Designing a minibinder for a bacterial HIT family hydrolase

The target is a bacterial protein classed with diadenosine tetraphosphate (Ap4A) hydrolase and other HIT family hydrolases. Its site combines helices and loops, with nonpolar side chains lying among charged ones.

Target sequence: MSILSPAWSLHPQLAKDTIDIGDLPLSRVLVIKDANYPWLLLVPRRPEVADIIDLDEVALAQLTTEIARVGRALKEVTRCDKLNVAALGNVVPQLHVHVIARRKTDAAWPRPVWGHVPPLDHDPTEVDAFIKALRRRIWLASD

Starting binder, 74 residues: MTHEEYVELNREENLAFLKKVAKSDRPWGAAYDEKYGIDIFVYPTLDKDGKRIVELTAFNDKGSAEMTIPFPNN

Computed backbone of the complex, before any changes:
């Protein structure tokens, strides 16, 4: 823990828009509150990081490993046709990486998910089951 | 019990869940069968001929099995 740098905290807008599902060594893993897509975020827990180039080489490599681990779990649970992986950040500058399960039948295919349909609230029972399926594969089923 | 046996043994319950998700017009559904340690995921997709179906997958770390219905017309 560095006393000379600010403690990391999740940006308030990201906290509002997501459900926290747990921490990997670097990233907080979150589910976006939009049931149109099975949609995860990874947020590296490093202060003052806006773009991936702000991470040192070790952290960048770790982020890449964590994206792959989360992406494998998401694909196993959803059996999606494609993963989309993106870091945008024009509105919320804190670095956050989207990992989105895409299907040829989803609302936005073949476009990126932004701007196609209004967000859909999760059913609480279904999102809980989805989160637990992910957690079993990200944390409990590991080596 | 194999995952194929699970799907057959629980056919009525799985079919009811599959139909519920399909009729609700929700993009997917999820559930967990604690008795057998099996995750369930339901989603609209296409069959090999490109026709719309709804698929249920029952799965865990040991394997998976599926069942499908045609996507309901409205």
């Amino acid at each position: 823990m560095s006393i000379l740098s600010p403690a990391w905290s999740l940006h308030p807008q990201l906290a509002k828009d997501t459900i926290d599902i747990g921490d990997l060594p670097l990233s907080r893993v979150l589910v976006i509150k939009d049931a149109n897509y099975p949609w995860l975020l990874l947020v590296p827990r490093r202060p003052e990081v806006a773009d991936i180039i702000d991470l040192d080489e070790v952290a960048l490599a770790q982020l890449t490993t964590e994206i792959a681990r989360v992406g494998r779990a998401l694909k196993e649970v959803t059996r999606c046709d494609k993963l989309n992986v993106a870091a945008l950040g024009n509105v919320v500058p804190q670095l956050h990486v989207h990992v989105i399960a895409r299907r040829k039948t989803d609302a936005a295919w073949p476009r990126p998910v932004w701007g196609h349909v209004p967000p859909l609230d999760h059913d609480p029972t279904e999102v809980d089951a989805f989160i637990k399926a992910l957690r079993r594969r990200i944390w409990l089923a590991s080596d | 019990m194999t995952h194929e046996e699970y799907v057959e043994l629980n056919r009525e319950e799985n079919l009811a869940f599959l139909k519920k998700v399909a009729k609700s017009d929700r993009p997917w559904g999820a559930a967990y069968d604690e008795k057998y340690g099996i995750d369930i995921f339901v989603y609209p997709t296409l069959d090999k001929d490109g026709k719309r179906i709804v698929e249920l997958t029952a799965f865990n770390d040991k394997g998976s099995a599926e069942m499908t219905i045609p996507f309901p017309n409205n």

The site's helices supply Val77, Thr78, Glu126, Ala129, Phe130, Arg136 and Arg137. Its loops supply Ala35 to Pro38, Arg79, Arg103 to Thr105, and Leu120 to Asp123. The binder meets this surface with four strands and a loop.

All structures and binding outcomes here are computed predictions, with nothing measured. Each variant carries mutations in the binder and is compared with its parent, the best design so far, called the incumbent.

1. What does Arg26→Phe/Phe41→Ile do to complex formation? Prediction: it is strongly disfavoured. In the binder's loop, Arg26 lies against target Leu120, hydrogen-bonds to the Asp121 backbone and forms a salt bridge with Glu126; phenylalanine only rests on Asp123. On strand 2, Phe41 fits against target Val77, Thr78 and Phe130, while isoleucine just grazes the first two. Binder Trp28 also loses target His122 and Glu126. Either mutation could be responsible, and neither is kept.

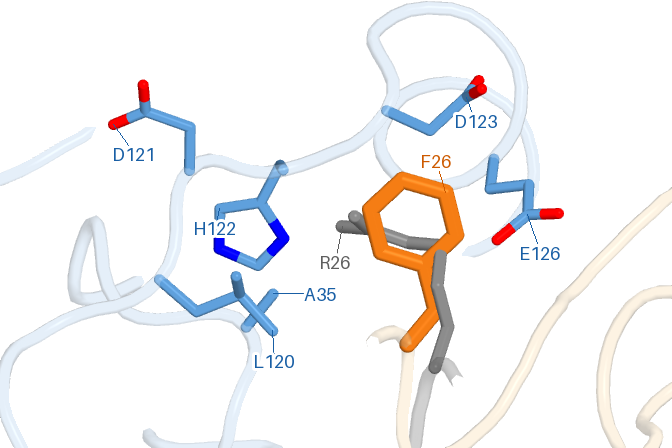
Arg26→Phe near target Leu120, Asp121, Asp123 and Glu126, with the old side chain gray, the new one orange and target residues blue. The close-ups each come from a single predicted structure, whose polar contacts are dashed; a bond that most other predictions lack is treated as absent in the text.

2. Is the Tyr43→Gln/Glu55→Arg variant expected to retain less affinity than the incumbent? Prediction: no, it holds more. On strand 2, Tyr43 contacts target Arg79 and Arg103, and glutamine keeps only Arg103. On strand 3, Glu55 has no steady partner, whereas arginine hydrogen-bonds to the target's Arg79 backbone, despite the like charge of Arg103 nearby. Binder Thr45 gains a hydrogen bond to Arg103, and binder Glu66 loses its salt bridge to Arg79. The new bonds may outweigh the losses, though neither mutation can be credited alone. Both carry forward.

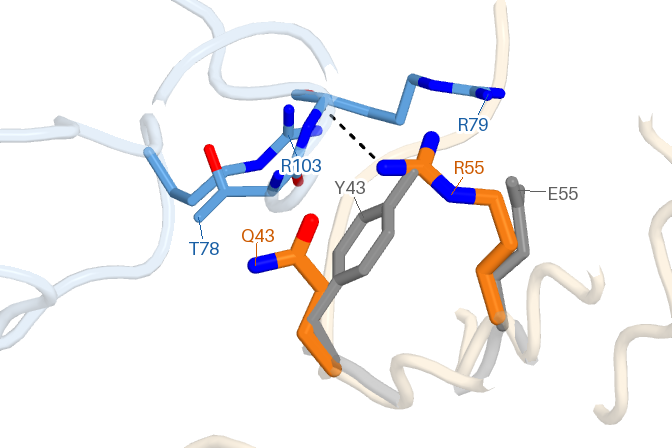
Tyr43→Gln/Glu55→Arg beside target Thr78, Arg79 and Arg103.

3. Does modelled binding go up, down or stay flat after Gly29→His/Phe59→Gln? Prediction: far down. Gly29 on strand 1 scarcely reaches target Glu126, while histidine presses against it and forms a hydrogen bond. On strand 3, glutamine exchanges Phe59's packing against target Val77 and Arg137 for hydrogen bonds to Arg79 and the Glu76 backbone. The added bonds may fail to repay crowding at 29 or lost nonpolar contact at 59. The incumbent stays.

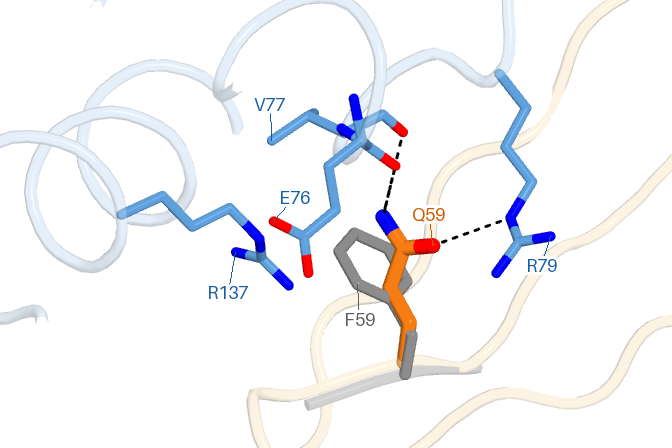
Phe59→Gln among target Glu76, Val77, Arg79 and Arg137.

4. Is the Arg26→Thr variant computed to bind more strongly than the incumbent? Prediction: no, it is about equivalent. Arginine here hydrogen-bonds to the target's Asp121 backbone and leans on Asp123. Threonine only brushes Ala35, Leu120 and Asp121, while binder Asp25 settles against Leu120. The arginine's contacts therefore seem dispensable, or are offset by its neighbour. Arg26 is retained.

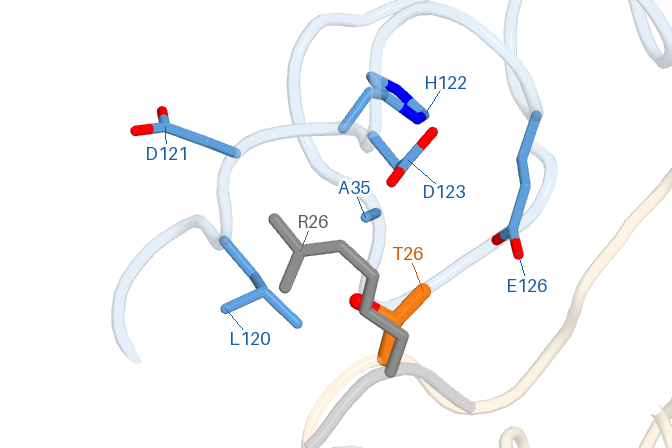
Arg26→Thr near target Ala35, Leu120, Asp121 and Asp123.

5. Does Asp25→Pro help, hurt or make no difference? Prediction: it helps binding. Both residues make only glancing contact with target Leu120 from the binder's loop. Beside them, binder Arg26 gains packing against target Ala35 and Leu120, while binder Pro27 lets go of Ala35. Proline restricts the backbone and may hold the loop in a shape that suits the target. This variant becomes the incumbent.

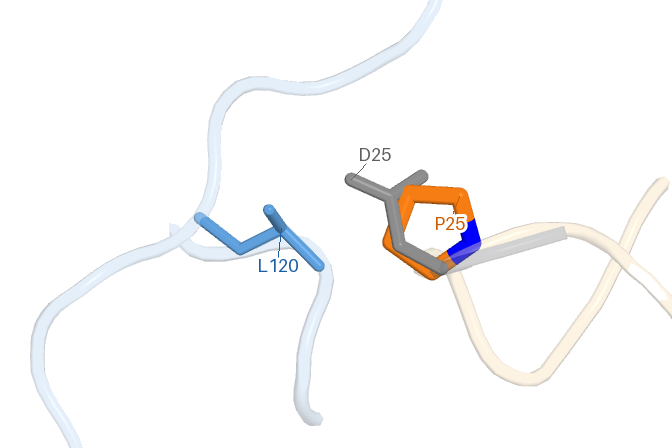
Asp25→Pro beside target Leu120.

6. In which direction, if any, does Ala30→Asn move modelled binding? Prediction: sharply downward. At this strand 1 position, both side chains sit against target Ala129 and Phe130. With asparagine, binder Phe41 loses Phe130, although binder Trp28 gains target Tyr37. A larger, polar group probably fits this nonpolar patch poorly and disturbs the neighbouring ring. Ala30 stays.

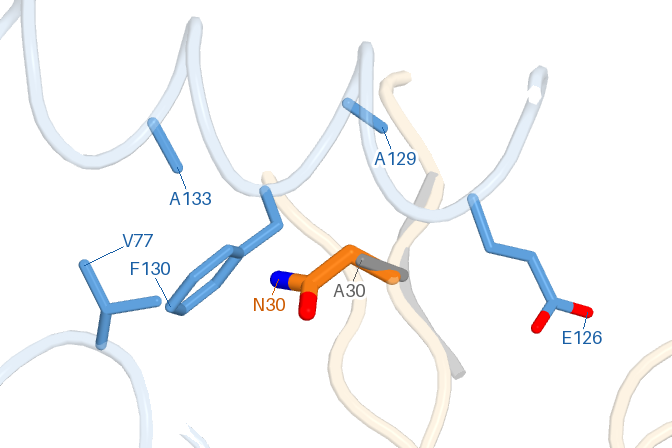
Ala30→Asn with target Val77, Glu126, Ala129, Phe130 and Ala133.

7. How does complex formation fare with Ala30→Trp/Pro44→His? Prediction: it is heavily disfavoured. Tryptophan keeps alanine's contacts and adds target Val77, but binder Phe41 loses both Val77 and Phe130, suggesting that the two rings compete for space. Binder Gln43 also loses a hydrogen bond to target Arg103. On strand 2, histidine preserves Pro44's backbone hydrogen bond to target Thr105. Bulk at 30 is the likelier cause, though the pairing leaves that unproven. Neither is kept.

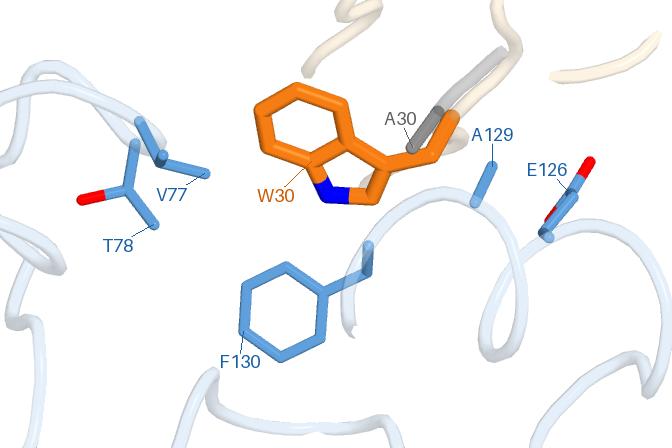
Ala30→Trp near target Val77, Thr78, Ala129 and Phe130.

8. Is the Phe41→Ile variant expected to retain less affinity than the incumbent? Prediction: yes, far less. Phenylalanine spans target Val77, Thr78 and Phe130, whereas isoleucine hardly reaches Val77, and binder Gln43 loses its hydrogen bond to target Arg103. Here the mutation stands alone, so hydrophobicity by itself appears insufficient: the position seems to need the ring's reach and flat face. Phe41 stays.

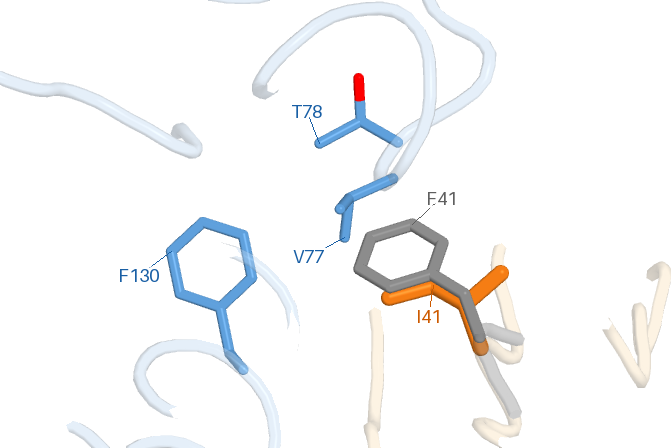
Phe41→Ile with target Val77, Thr78 and Phe130.

9. Up, down or flat: where does modelled binding go after Arg26→Tyr/Phe41→Thr? Prediction: a long way down. Tyrosine keeps arginine's packing with target Ala35, Leu120, His122 and Asp123, and adds Asp121. Threonine touches target Val77 and hydrogen-bonds to its backbone, but gives up Thr78 and Phe130. Given variant 8, losing the ring at 41 is a plausible explanation, although the tyrosine's share is unknown. The incumbent stands.

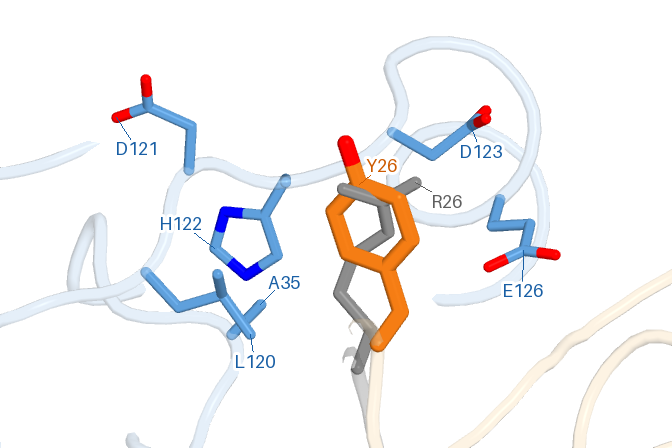
Arg26→Tyr beside target Ala35 and the loop from Leu120 to Asp123.

10. Is the Gly29→Asp/Thr57→Tyr variant computed to be a stronger binder than the incumbent? Prediction: no, far weaker. Gly29 lightly touches target Glu126, and Thr57 on strand 3 lightly touches target Arg79. The variant cannot be placed reliably on the target, so its contacts offer no explanation. Repulsion between aspartate and Glu126 is possible, as is crowding by tyrosine. Both are dropped.

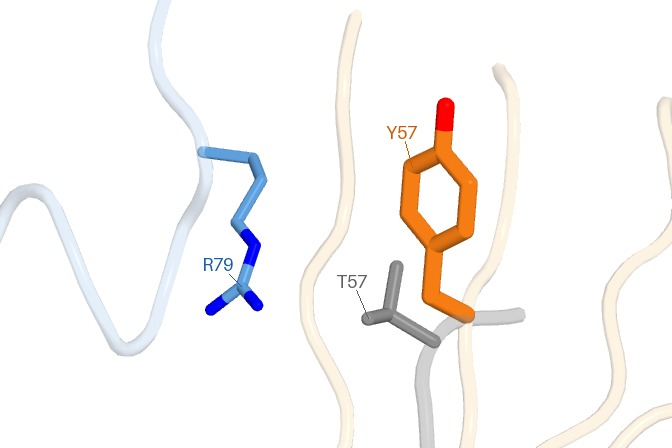
Thr57→Tyr near target Arg79, with the variant laid onto the incumbent's pose.

11. How would you rate Arg55→Lys: helpful, harmful or neutral? Prediction: roughly neutral for binding. Arginine hydrogen-bonds to the target's Arg79 backbone but lies near the positive Arg103. Lysine keeps the charge and makes no lasting contact. The hydrogen bond may be worth little, or its loss may be balanced by reduced repulsion. Arg55 remains.

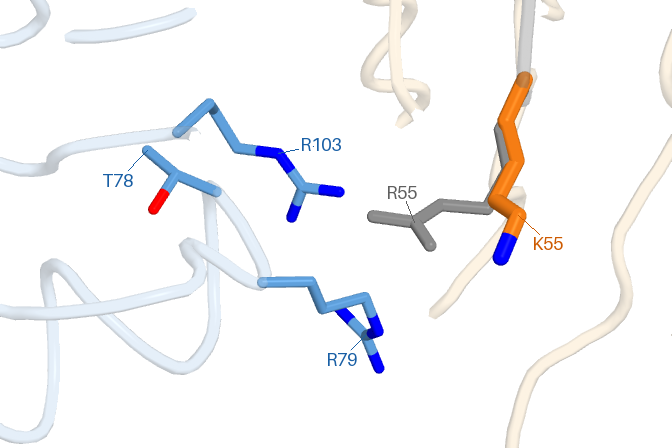
Arg55→Lys with target Thr78, Arg79 and Arg103.

12. Which way, if at all, does modelled binding shift with Pro25→Val? Prediction: downward, binding deteriorates. Valine skims target Leu120 just as proline does, so the contacts do not explain the difference. Proline now outranks both a charged and a nonpolar residue here, which fits the idea that its backbone constraint is what counts. Pro25 stays.

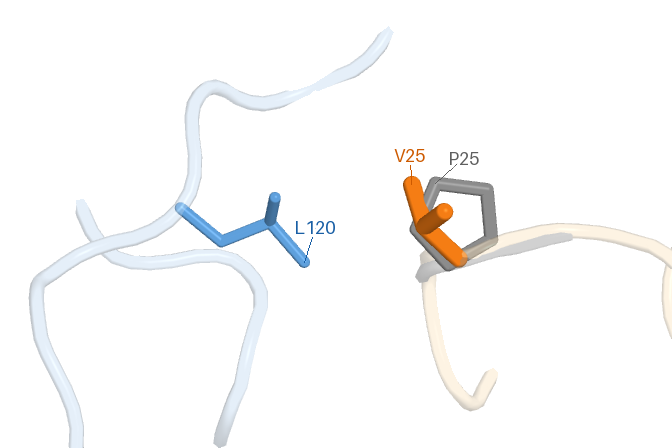
Pro25→Val beside target Leu120.

13. What outcome do you expect for complex formation with Arg55→Leu/Phe59→Leu? Prediction: it is disfavoured. Leu55 finds no steady partner, giving up the bond to the target's Arg79 backbone. Phe59 covers target Val77, Arg79 and Arg137, while Leu59 keeps only Arg137. Arg79 gains a hydrogen bond with binder Ser64 and a salt bridge with binder Glu66, apparently too little compensation. Since variant 11 tolerates losing the bond at 55, reduced packing at 59 is suspect, but the lost charge at 55 could also matter. Neither is kept.

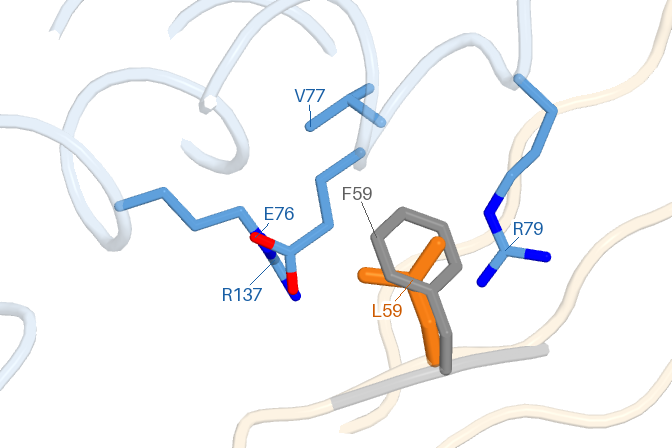
Phe59→Leu among target Glu76, Val77, Arg79 and Arg137.

14. Does the Arg26→Met/Ala30→Asp variant retain less computed affinity than the incumbent? Prediction: yes, much less. In the incumbent, Arg26 lies along target Ala35, Leu120, His122 and Asp123, and Ala30 sits against Ala129 and Phe130. The variant yields no trustworthy bound arrangement to compare. Burying a charge at 30 would probably be costly, in keeping with the asparagine result, but methionine's effect is not separated. The incumbent is unchanged.

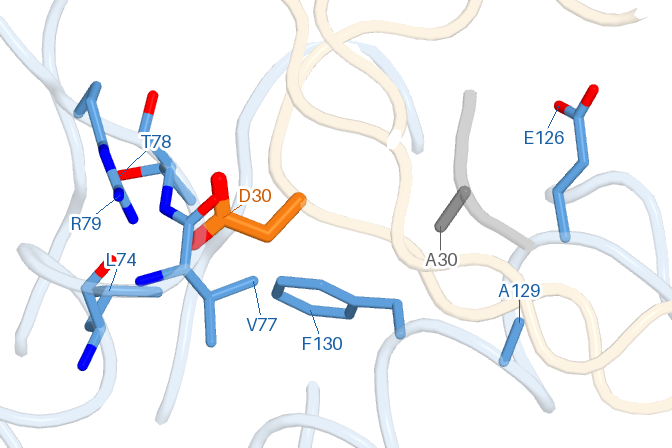
Ala30→Asp near target Val77, Glu126, Ala129 and Phe130, with the variant laid onto the incumbent's pose.

15. Is modelled binding up, down or flat after Gly29→Lys? Prediction: steeply down. Where glycine hardly meets target Glu126, lysine lies against it and forms a salt bridge. However, binder Lys20 loses its own bridge to Glu126, so one ion pair merely replaces another. All three variants with a side chain at 29 fare badly, suggesting that the space or backbone geometry suits glycine, though only this one isolates the position. Gly29 stays.

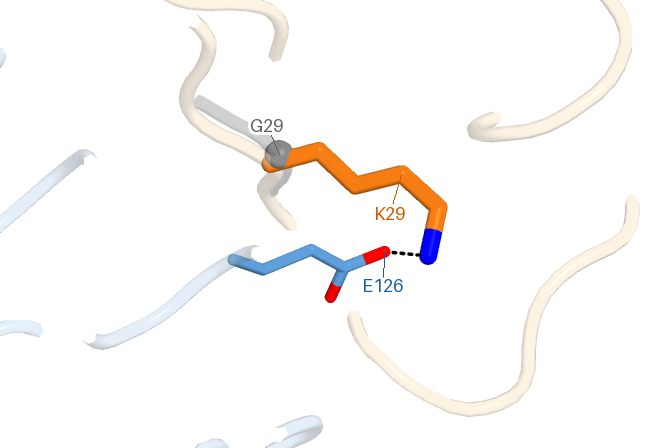
Gly29→Lys beside target Glu126.

16. Is the Phe59→Met variant expected to be a stronger binder than the incumbent? Prediction: no, about the same. Methionine keeps phenylalanine's contacts with target Val77 and Arg137 and gives up Arg79, so an aromatic ring seems optional. Glutamine and leucine both lose Val77 in their double mutants, which suggests that nonpolar reach to that residue matters. Phe59 is retained.

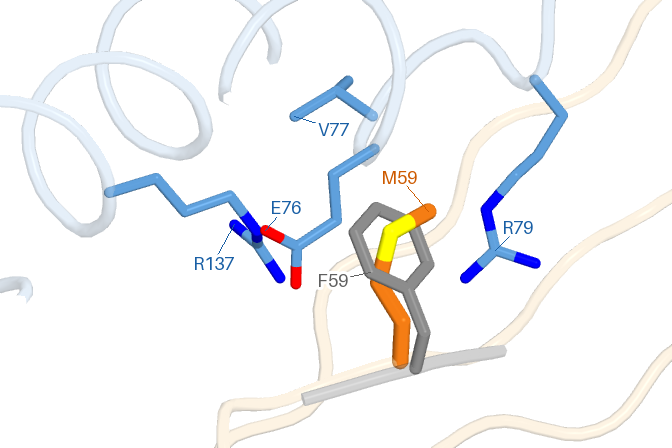
Phe59→Met among target Glu76, Val77, Arg79 and Arg137.

17. Does Arg26→Asp help, hurt or count as neutral? Prediction: it hurts binding greatly. Arginine's packing with target Ala35, Leu120, His122 and Asp123 disappears, and aspartate puts a negative charge near target Glu126. Threonine also sheds contacts yet is tolerated, albeit before Pro25 is present, so charge repulsion is the likelier explanation. Arg26 stays.

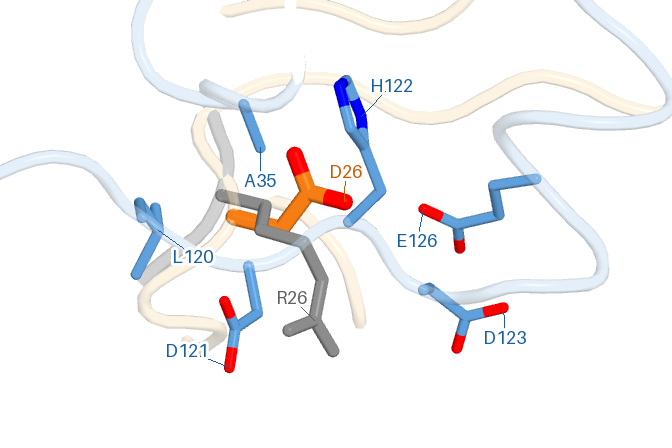
Arg26→Asp near target Ala35, Leu120, His122, Asp123 and Glu126.

18. For Pro44→Arg, what is the direction of any change in modelled binding? Prediction: upward, binding improves. Both residues hydrogen-bond to target Thr105 through their backbone, and the arginine side chain adds no direct contact. Elsewhere, binder Phe17 gains packing against target Glu126, and binder Trp28 against target Tyr37. Removing proline may let strand 2 relax and the binder seat better, but the local contacts do not establish a cause. The mutation is kept.

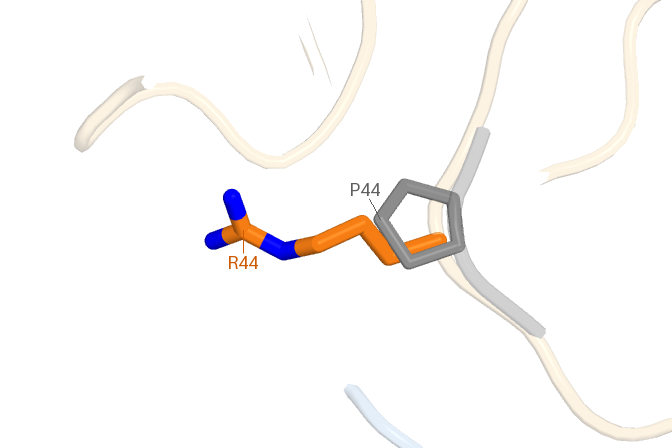
Pro44→Arg, with no target residue close enough to be drawn.

The best design overall is variant 18, which carries Asp25→Pro/Tyr43→Gln/Pro44→Arg/Glu55→Arg. It is predicted to bind far better than the starting design, and its interface is modelled with confidence.

Final binder sequence: MTHEEYVELNREENLAFLKKVAKSPRPWGAAYDEKYGIDIFVQRTLDKDGKRIVRLTAFNDKGSAEMTIPFPNN

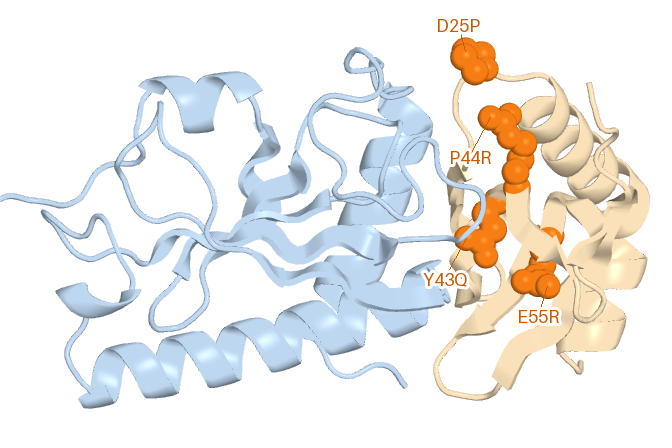
The whole final complex, with the target pale blue, the binder pale orange and side chains that differ from the start as orange spheres.

What does this target want from a binder? The predictions favour a closely fitted nonpolar centre over target Val77, Ala129 and Phe130. On the binder, that means phenylalanine at 41, a small alanine at 30, glycine next to it at 29, and a long nonpolar residue, phenylalanine or methionine, at 59. Binder Trp28 also contacts target Tyr37, Pro38, His122 and Phe130, while salt bridges join binder Asp39 to target Arg136 and Arg137, and binder Lys20 to target Glu126. These three binder residues are never mutated, so their value is inferred from the structure alone.

Around that centre, the predictions favour proline at binder position 25, arginine over proline at 44, and glutamine at 43 together with arginine or lysine at 55. Position 26 accepts arginine or, where tested, threonine. They disfavour aspartate at 26 near the target's Glu126, a side chain at 29, larger or polar residues at 30, and smaller ones at 41. A new hydrogen bond or salt bridge is no assurance of better predicted binding when it displaces an existing interaction.